Researcher: The target is the ascorbate-specific PTS system EIIA component from Mycoplasmoidales.

Target sequence: MTSNDLIAFHKGNISWQESIRLAVSLLVKNNIAESGLADEIIKSTLKYGPYYVIAEKVALAHTAVCEYNKKPGMSLVIFENAIKFSENQKHEVNLLFCMSAIDSDSHMGILQKFANTLSQKDIVSKILNESDKTKIYEIFKGLI

Starting minibinder: MSIPLLRVLASEMYPNIQEGDLKQAKRAFAEARKAGFTSEEIRRFFIEVIYDMGTDEDLVKRLEEILDKIEREVKLEQQ

The predicted pose of the binder on its target:
């Protein structure tokens, strides 16, 4: 699988809301999700906080399976300037993943594979220092 | 120190419990137990998620009670 449309690099400063819309837009372009998914994730974040910031610099934006999920899939936006999801420094993000899942099985499967991939030593710094999208796609083979 | 799977699963439980999707929350709890985490480890990380979000004591107590119910149900289903 070689869709370079699911990974993007971003160099400017944008709000966390716009970062979610950007990550979802990659899924929309690839017919994995509809744009309403971004609104659902933003609403969930406003209601509960950025609970999906799962490690230093890393977030996996998602919400409960909803009508806007069309296929299982994942996008990644890599931010040169960290996105601040709250005033808490733990919620500063450079790697923003966004997932779509269509049922509980695909949802859990994506979460587990994602966690497995991110458990590798120094994986976040490896990705942040990589400019070749093809190499990043290889790291996330089967997810992106 | 990072425990990515436990963080992902604890973060999954947090909004699902609050939305009343106990089925999905139970599944996340069960997967953490299958991965070798104790109920105490899962509870500790879940509480960390709650406090990272700035949640007050009343919500903490309410969510802990729901987590206790989930733990008991998962334990019974694994017998």
């Amino acid at each position: 699988m070689t869709s370079n449309d699911l990974i993007a690099f971003h160099k400017g400063n944008i709000s966390w809301q716009e970062s979610i819309r950007l990550a979802v837009s990659l899924l929309v372009k690839n017919n994995i999700a509809e744009s309403g998914l971004a609104d659902e994730i933003i609403k969930s974040t406003l209601k509960y906080g950025p609970y999906y910031v799962i490690a230093e610099k890393v977030a996996l934006a998602h919400t409960a399976v909803c009508e806007y999920n069309k296929k299982p899939g994942m996008s990644l936006v890599i931010f040169e300037n960290a996105i601040k999801f709250s005033e808490n420094q733990k919620h500063e993000v450079n790697l923003l993943f966004c997932m779509s899942a269509i049922d509980s099985d695909s949802h859990m499967g994506i979460l587990q594979k994602f966690a497995n991939t991110l458990s590798q030593k120094d994986i976040v710094s490896k990705i942040l220092n990589e400019s070749d999208k093809t190499k990043i796609y290889e790291i996330f083979k089967g997810l992106i | 120190m990072s425990i990515p799977l436990l963080r992902v699963l604890a973060s999954e439980m947090y909004p699902n419990i609050q939305e009343g999707d106990l089925k999905q929350a139970k599944r996340a709890f069960a997967e953490a137990r299958k991965a070798g985490f104790t109920s105490e480890e899962i509870r500790r990380f879940f509480i960390e998620v709650i406090y990272d979000m700035g949640t007050d004591e009343d919500l903490v107590k309410r969510l802990e009670e729901i987590l206790d119910k989930i733990e008991r149900e998962v334990k019974l289903e694994q017998q």

Modeller: Every structure and binding effect here is computed, not measured.

Researcher: Do the binder swaps P4L and V8I improve predicted affinity?

Modeller: No, predicted affinity drops, so the starting design remains the baseline. Leu4 leaves the target's Ser119 for its Ile54, Ala115 and Leu118, and Ile8 adds target Leu60. But binder Leu5 shifts and binder Ser11 loses a hydrogen bond, which may outweigh the extra packing.

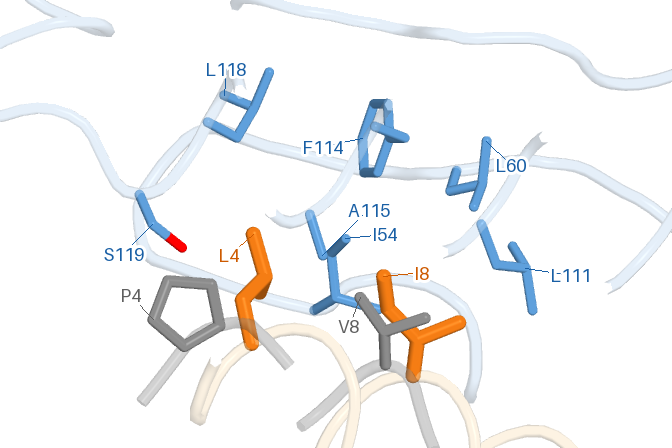
P4L and V8I near target Ile54, Leu60 and Leu118, with old side chains gray, new ones orange and target residues blue. Dashes in these pictures mark polar contacts in a single prediction; only those that persist from model to model count as bonds in the text.

Researcher: Are S11V and E19D bad news for binding?

Modeller: Yes, modelled binding suffers badly. Asp19 keeps the glutamate's contacts with target Lys47 and Tyr48. Val11, lacking a hydroxyl, trades a hydrogen bond to the target's Tyr51 backbone for packing, though either swap could be responsible.

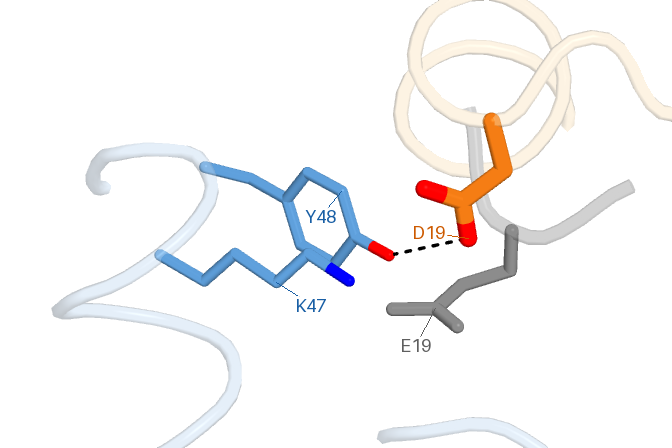
E19D beside target Lys47 and Tyr48.

Researcher: Gain, loss or no change from R27F and D52E?

Modeller: A predicted loss. Phe27 still touches target Met108 but cannot form arginine's salt bridge to target Asp105, while Glu52 loses the bridge to target Lys90. The missing charge pairs plausibly explain it.

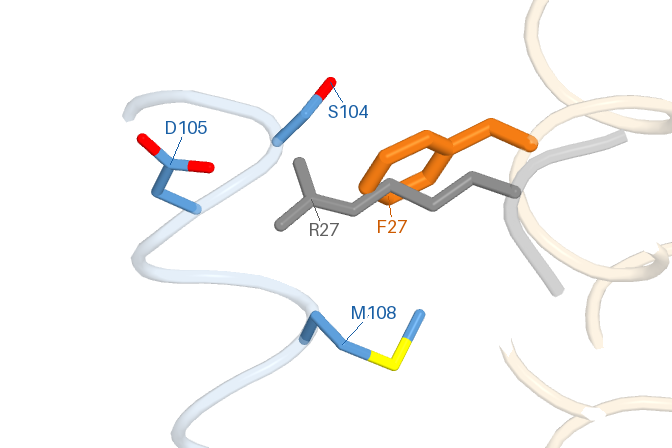
R27F beside target Ser104, Asp105 and Met108.

Researcher: Could E12I and E31D weaken the interaction?

Modeller: Unlikely; they are predicted to strengthen it, and both enter the baseline. Ile12 rests against target His62, giving up glutamate's hydrogen bonds to it and target His107. Asp31 moves its hydrogen bond from target Gln112 to Ser106. Perhaps burying Glu12's charge costs more than its bonds repay, but neither swap is tested alone.

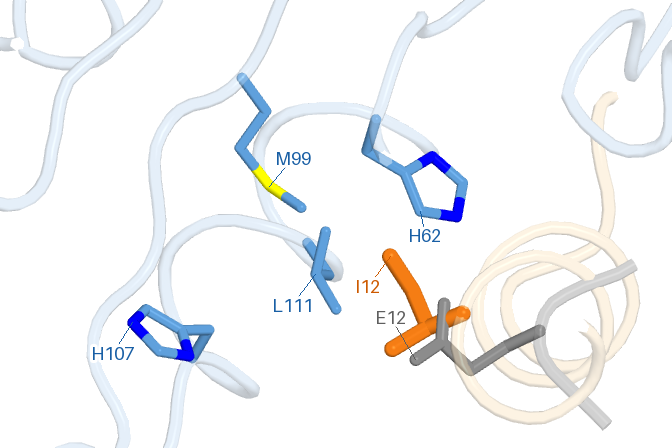
E12I among target His62, His107 and Leu111.

Researcher: Tell me whether R7A and S11N improve predicted affinity.

Modeller: No, it falls sharply in the prediction. Ala7 loses arginine's hydrogen bond to the target's Val53 backbone and scarcely reaches neighbouring Ile54. Asn11 lies against target Tyr51 and Ile54, but its backbone bond to target His62 disappears.

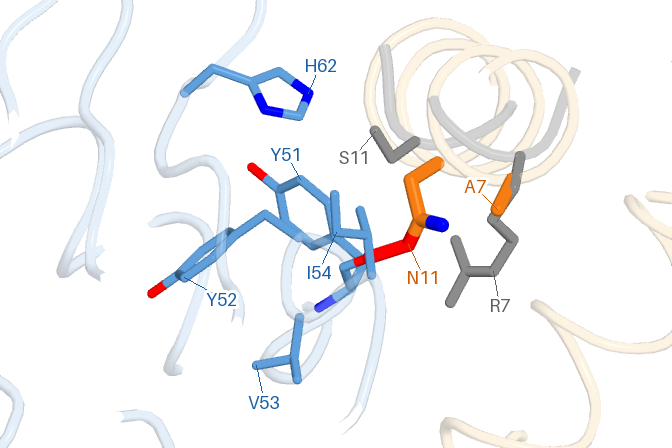
R7A and S11N near target Tyr51, Val53, Ile54 and His62.

Researcher: Frankly, do P15V and L59E hurt binding?

Modeller: No, predicted binding rises, and both join the baseline. Val15 touches target Tyr51 and Thr63 as proline does, while binder Tyr14 and Gln18 gain hydrogen bonds to target Tyr48. Removing proline may relax the first helix. Glu59 has no lasting target contact, though it could contribute indirectly.

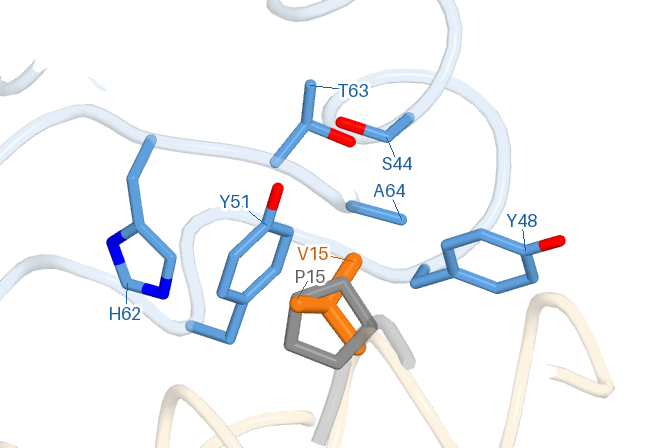
P15V near target Tyr48, Tyr51 and Thr63.

Researcher: Gain, loss or no change from E19P and D31Q?

Modeller: A computed loss. Gln31 keeps the contact with target Met108, but Pro19 loses both the hydrogen bond and the packing with target Tyr48. Lacking an amide hydrogen, proline may also disturb the helix.

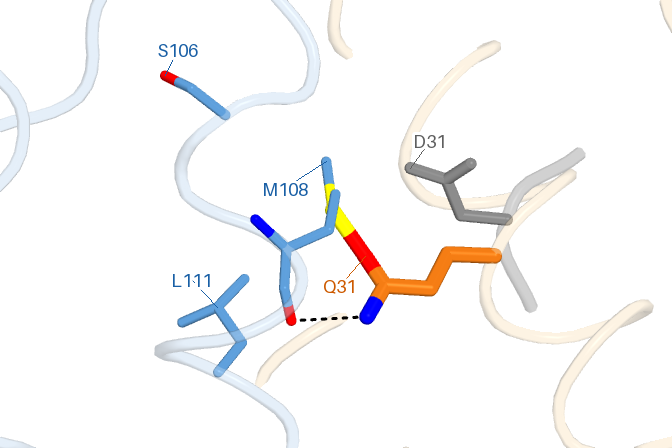
D31Q near target Ser106, Met108 and Leu111.

Researcher: Could I17V and Q24R weaken the interaction?

Modeller: Unlikely; it is expected to stay similar, so neither is kept. Binder position 17 makes no persistent contact either way. Arg24 replaces hydrogen bonds to target Asp103 with a salt bridge, apparently an even trade.

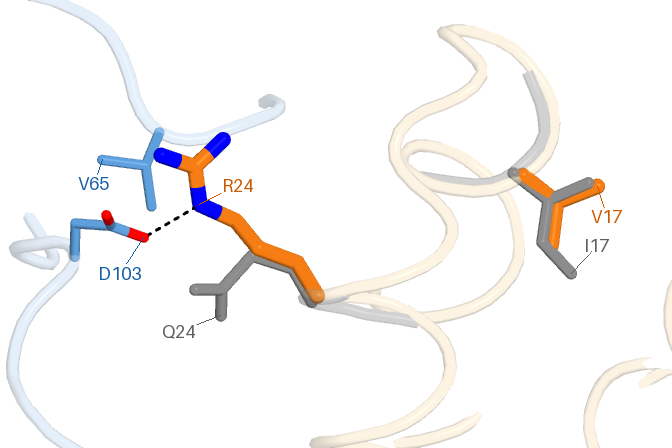
I17V and Q24R with target Val65 and Asp103.

Researcher: Do L9E and D52R improve modelled affinity?

Modeller: No, modelled affinity drops steeply. Glu9 largely loses leucine's hydrophobic contact with target Met108. Arg52 reverses the charge facing target Lys90, losing that salt bridge and the hydrogen bond to target His91. Both look like chemical mismatches.

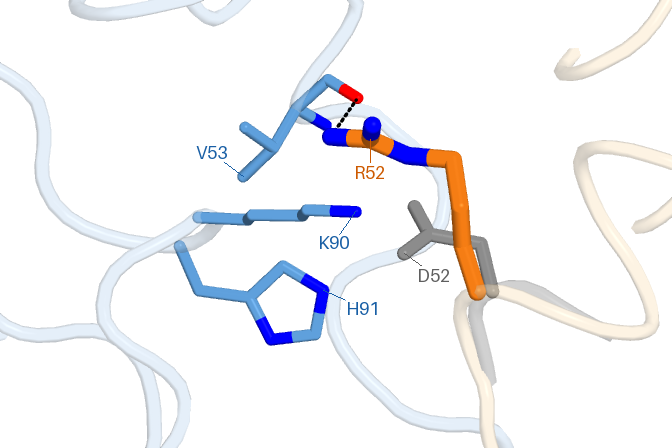
D52R near target Val53, Lys90 and His91.

Researcher: Are V8L and E19Q bad news?

Modeller: No, the prediction is neutral, and the baseline stands. Leu8 adds target Leu60 and Leu111, while Gln19 exchanges a hydrogen bond to target Tyr48 for others to its Ser44, Thr63 and Ala64. More contacts need not mean tighter predicted binding.

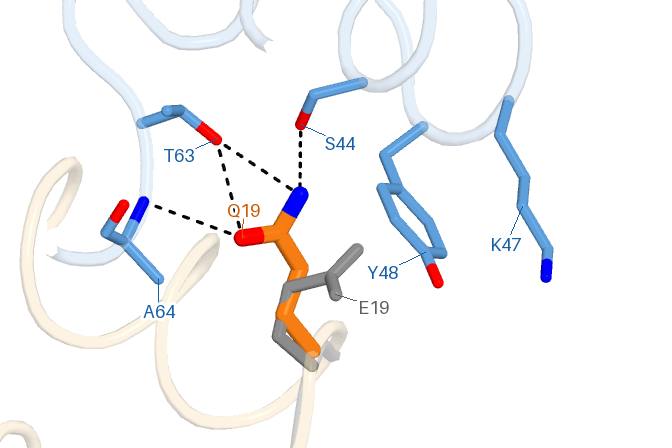
E19Q among target Ser44, Tyr48, Thr63 and Ala64.

Researcher: Gain, loss or no change from D31N and D52Y?

Modeller: A large predicted loss. Asn31 adds hydrogen bonds to target Ser104 and Asp105. Tyr52 lies against target Val53, Lys90 and His91 but cannot form the salt bridge, suggesting that packing is a poor substitute for charge here.

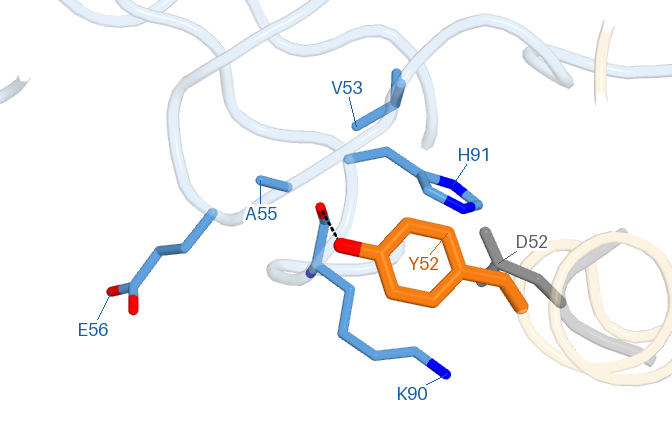
D52Y beside target Val53, Lys90 and His91.

Researcher: Could Y14R and N16Y weaken the interaction?

Modeller: Yes, they are predicted to weaken it greatly. Arg14 keeps the hydrogen bond to the target's Tyr48 backbone but loses the ring's packing against target Tyr48 and Tyr51. Tyr16 retains target Ala64 and adds a hydrogen bond, so I suspect the missing ring at 14.

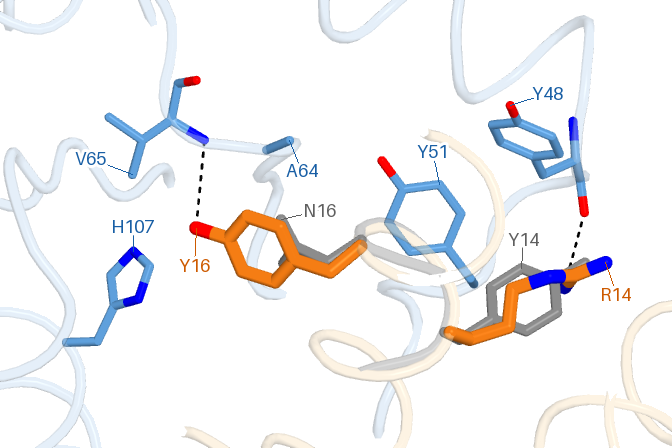
Y14R and N16Y near target Tyr48, Tyr51, Ala64 and Val65.

Researcher: Tell me whether L5H and S11F improve computed affinity.

Modeller: No, computed affinity plunges. In the baseline, Leu5 meets target Leu111, Gln112 and Ala115, and Ser11 meets target Tyr51. The variant cannot be placed reliably, so unwelcome polarity at 5 or crowding at 11 is only a guess.

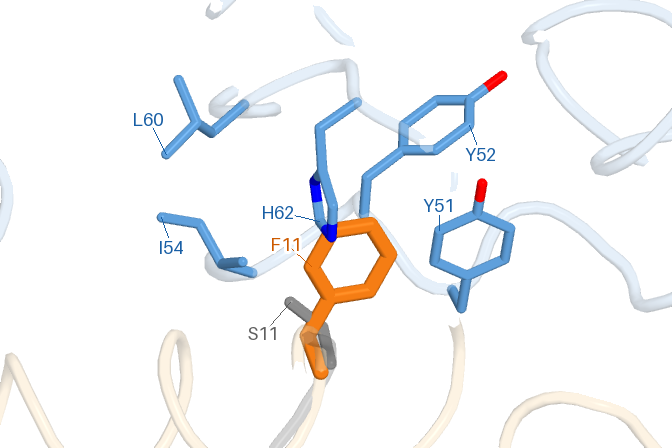
S11F, overlaid on the baseline's pose, near target Tyr51, Ile54 and His62.

Researcher: Do Q18R and E19A spell trouble for binding?

Modeller: No, predicted binding holds level, and neither is adopted. Arg18 preserves the backbone hydrogen bond and packing with target Tyr48. Ala19 hardly reaches target Tyr48 or Ala64, suggesting that glutamate's contacts are dispensable in this pairing.

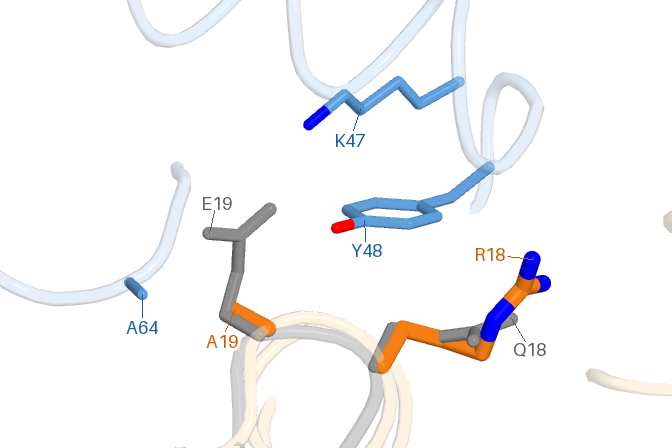
Q18R and E19A near target Lys47, Tyr48 and Ala64.

Researcher: Gain, loss or no change from I12S and E19L?

Modeller: A heavy loss in the model. Ile12 sits against target His62 and Leu111, whereas small, polar Ser12 only grazes the site. Leu19 still touches target Tyr48, without the hydrogen bond. Since Ala19 seems tolerated, position 12 is the likelier cause.

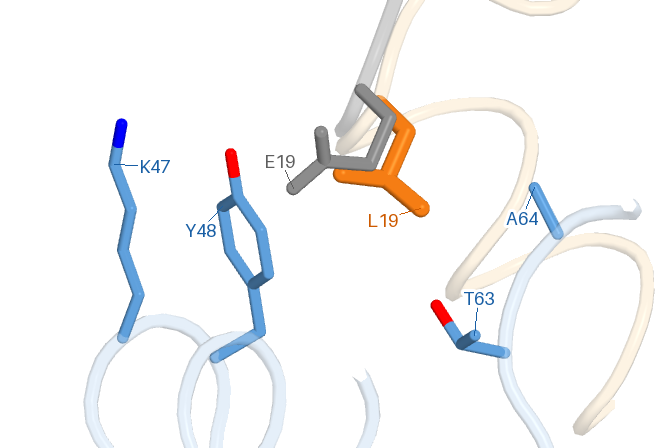
E19L near target Tyr48, Thr63 and Ala64.

Researcher: Could R7Y and R27M weaken the interaction?

Modeller: Yes, weakening is predicted. Tyr7 maintains contact with target Ile54, but Met27 cannot donate arginine's hydrogen bonds to the target backbone at Asp103 and Asp105. Binder Asp52 also lets go of target His91.

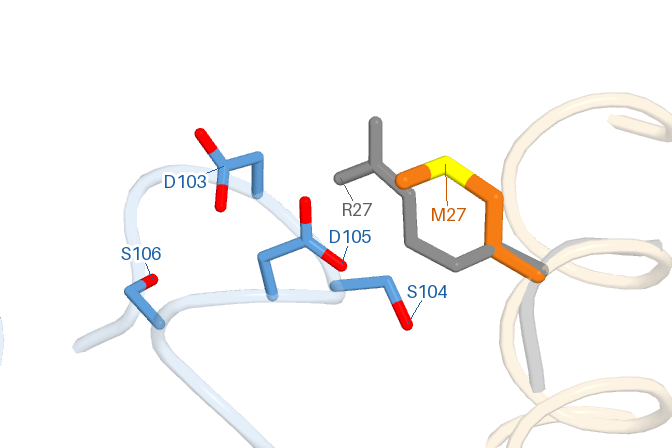
R27M beside the target stretch from Asp103 to Ser106.

Researcher: Do V8I and Q18R improve predicted affinity?

Modeller: No, predicted affinity is steady, and the baseline stays. Ile8 picks up target Leu111 while binder Ile12 loses it, perhaps cancelling out. Arg18 holds target Tyr48 as glutamine does.

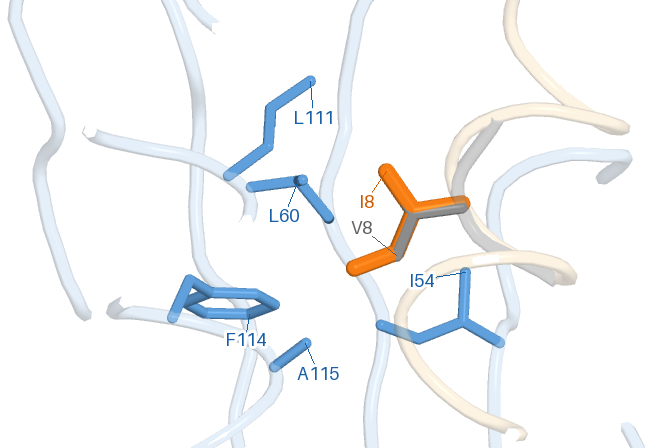
V8I among target Ile54, Leu111 and Phe114.

Researcher: Are R7Y and E19R bad news for binding?

Modeller: Yes, computed binding suffers severely. Tyr7 still meets target Ile54, but Arg19 loses the hydrogen bond to target Tyr48, and hydrophobic contacts shift along the first helix. Repulsion from target Lys47 is possible; the contacts alone don't explain so large a drop.

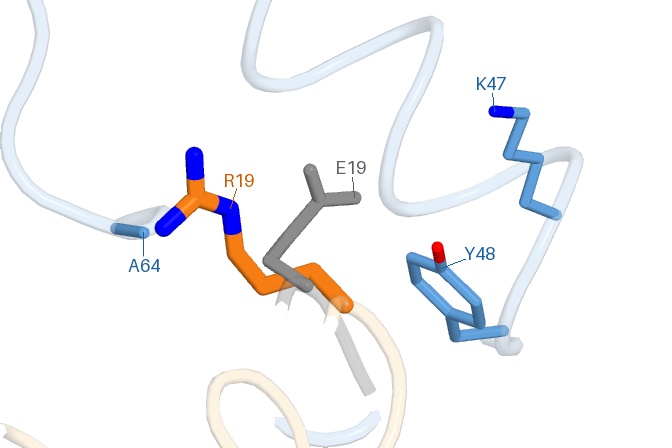
E19R near target Lys47, Tyr48 and Ala64.

Researcher: Gain, loss or no change from I12F and M53F?

Modeller: A predicted loss. Phe12 only brushes target His62 and Met99, perhaps too bulky for isoleucine's place. Phe53 keeps methionine's contacts and adds target His91, while binder Asp52 loses its hold on target Lys90 and His91.

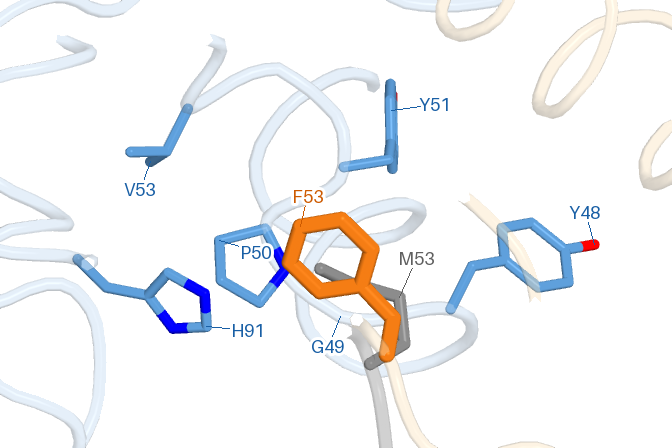
M53F near target Gly49, Pro50, Tyr51 and His91.

Researcher: Which design comes out best overall?

Modeller: The predictions favor the baseline carrying E12I, P15V, E31D and L59E: MSIPLLRVLASIMYVNIQEGDLKQAKRAFADARKAGFTSEEIRRFFIEVIYDMGTDEDEVKRLEEILDKIEREVKLEQQ

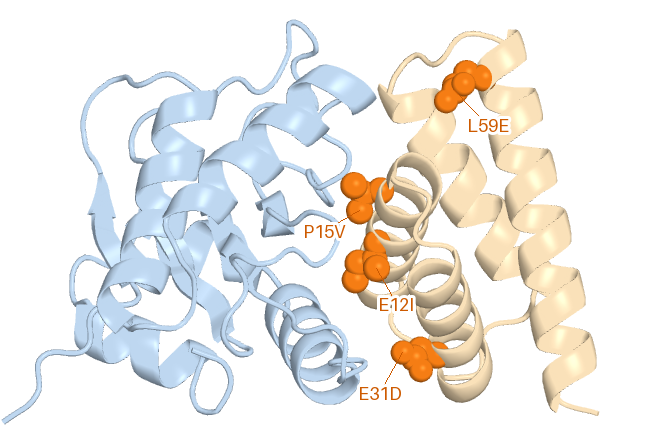
The final complex, with the target pale blue, the binder pale orange and side chains that differ from the start as orange spheres.

Researcher: What does this target want from a binder?

Modeller: The swaps come in pairs, so single-position preferences are inferences. The predictions favor a hydrophobic face on the binder's first helix: Leu5, Val8 and Leu9 against the target's Ile54 and its helix from Met108 to Ala115, with leucine or isoleucine tolerated at 8. They favor medium-sized, nonpolar Ile12 against target His62, and small Ser11, aromatic Tyr14 and Val15 around target Tyr51.

Around that core, they favor binder Arg7 over target Ile54, binder Arg27 donating hydrogen bonds to the target's Asp103 loop, and short, acidic side chains at binder 31 and 52, beside target Met108 and Lys90 respectively. Binder positions 18 and 24 accept arginine, and 19 accepts glutamine or alanine. The predictions count against designs with charge at 9, larger residues at 11, polar or bulky residues at 12, proline at 15 or 19, or a broken salt bridge at 52.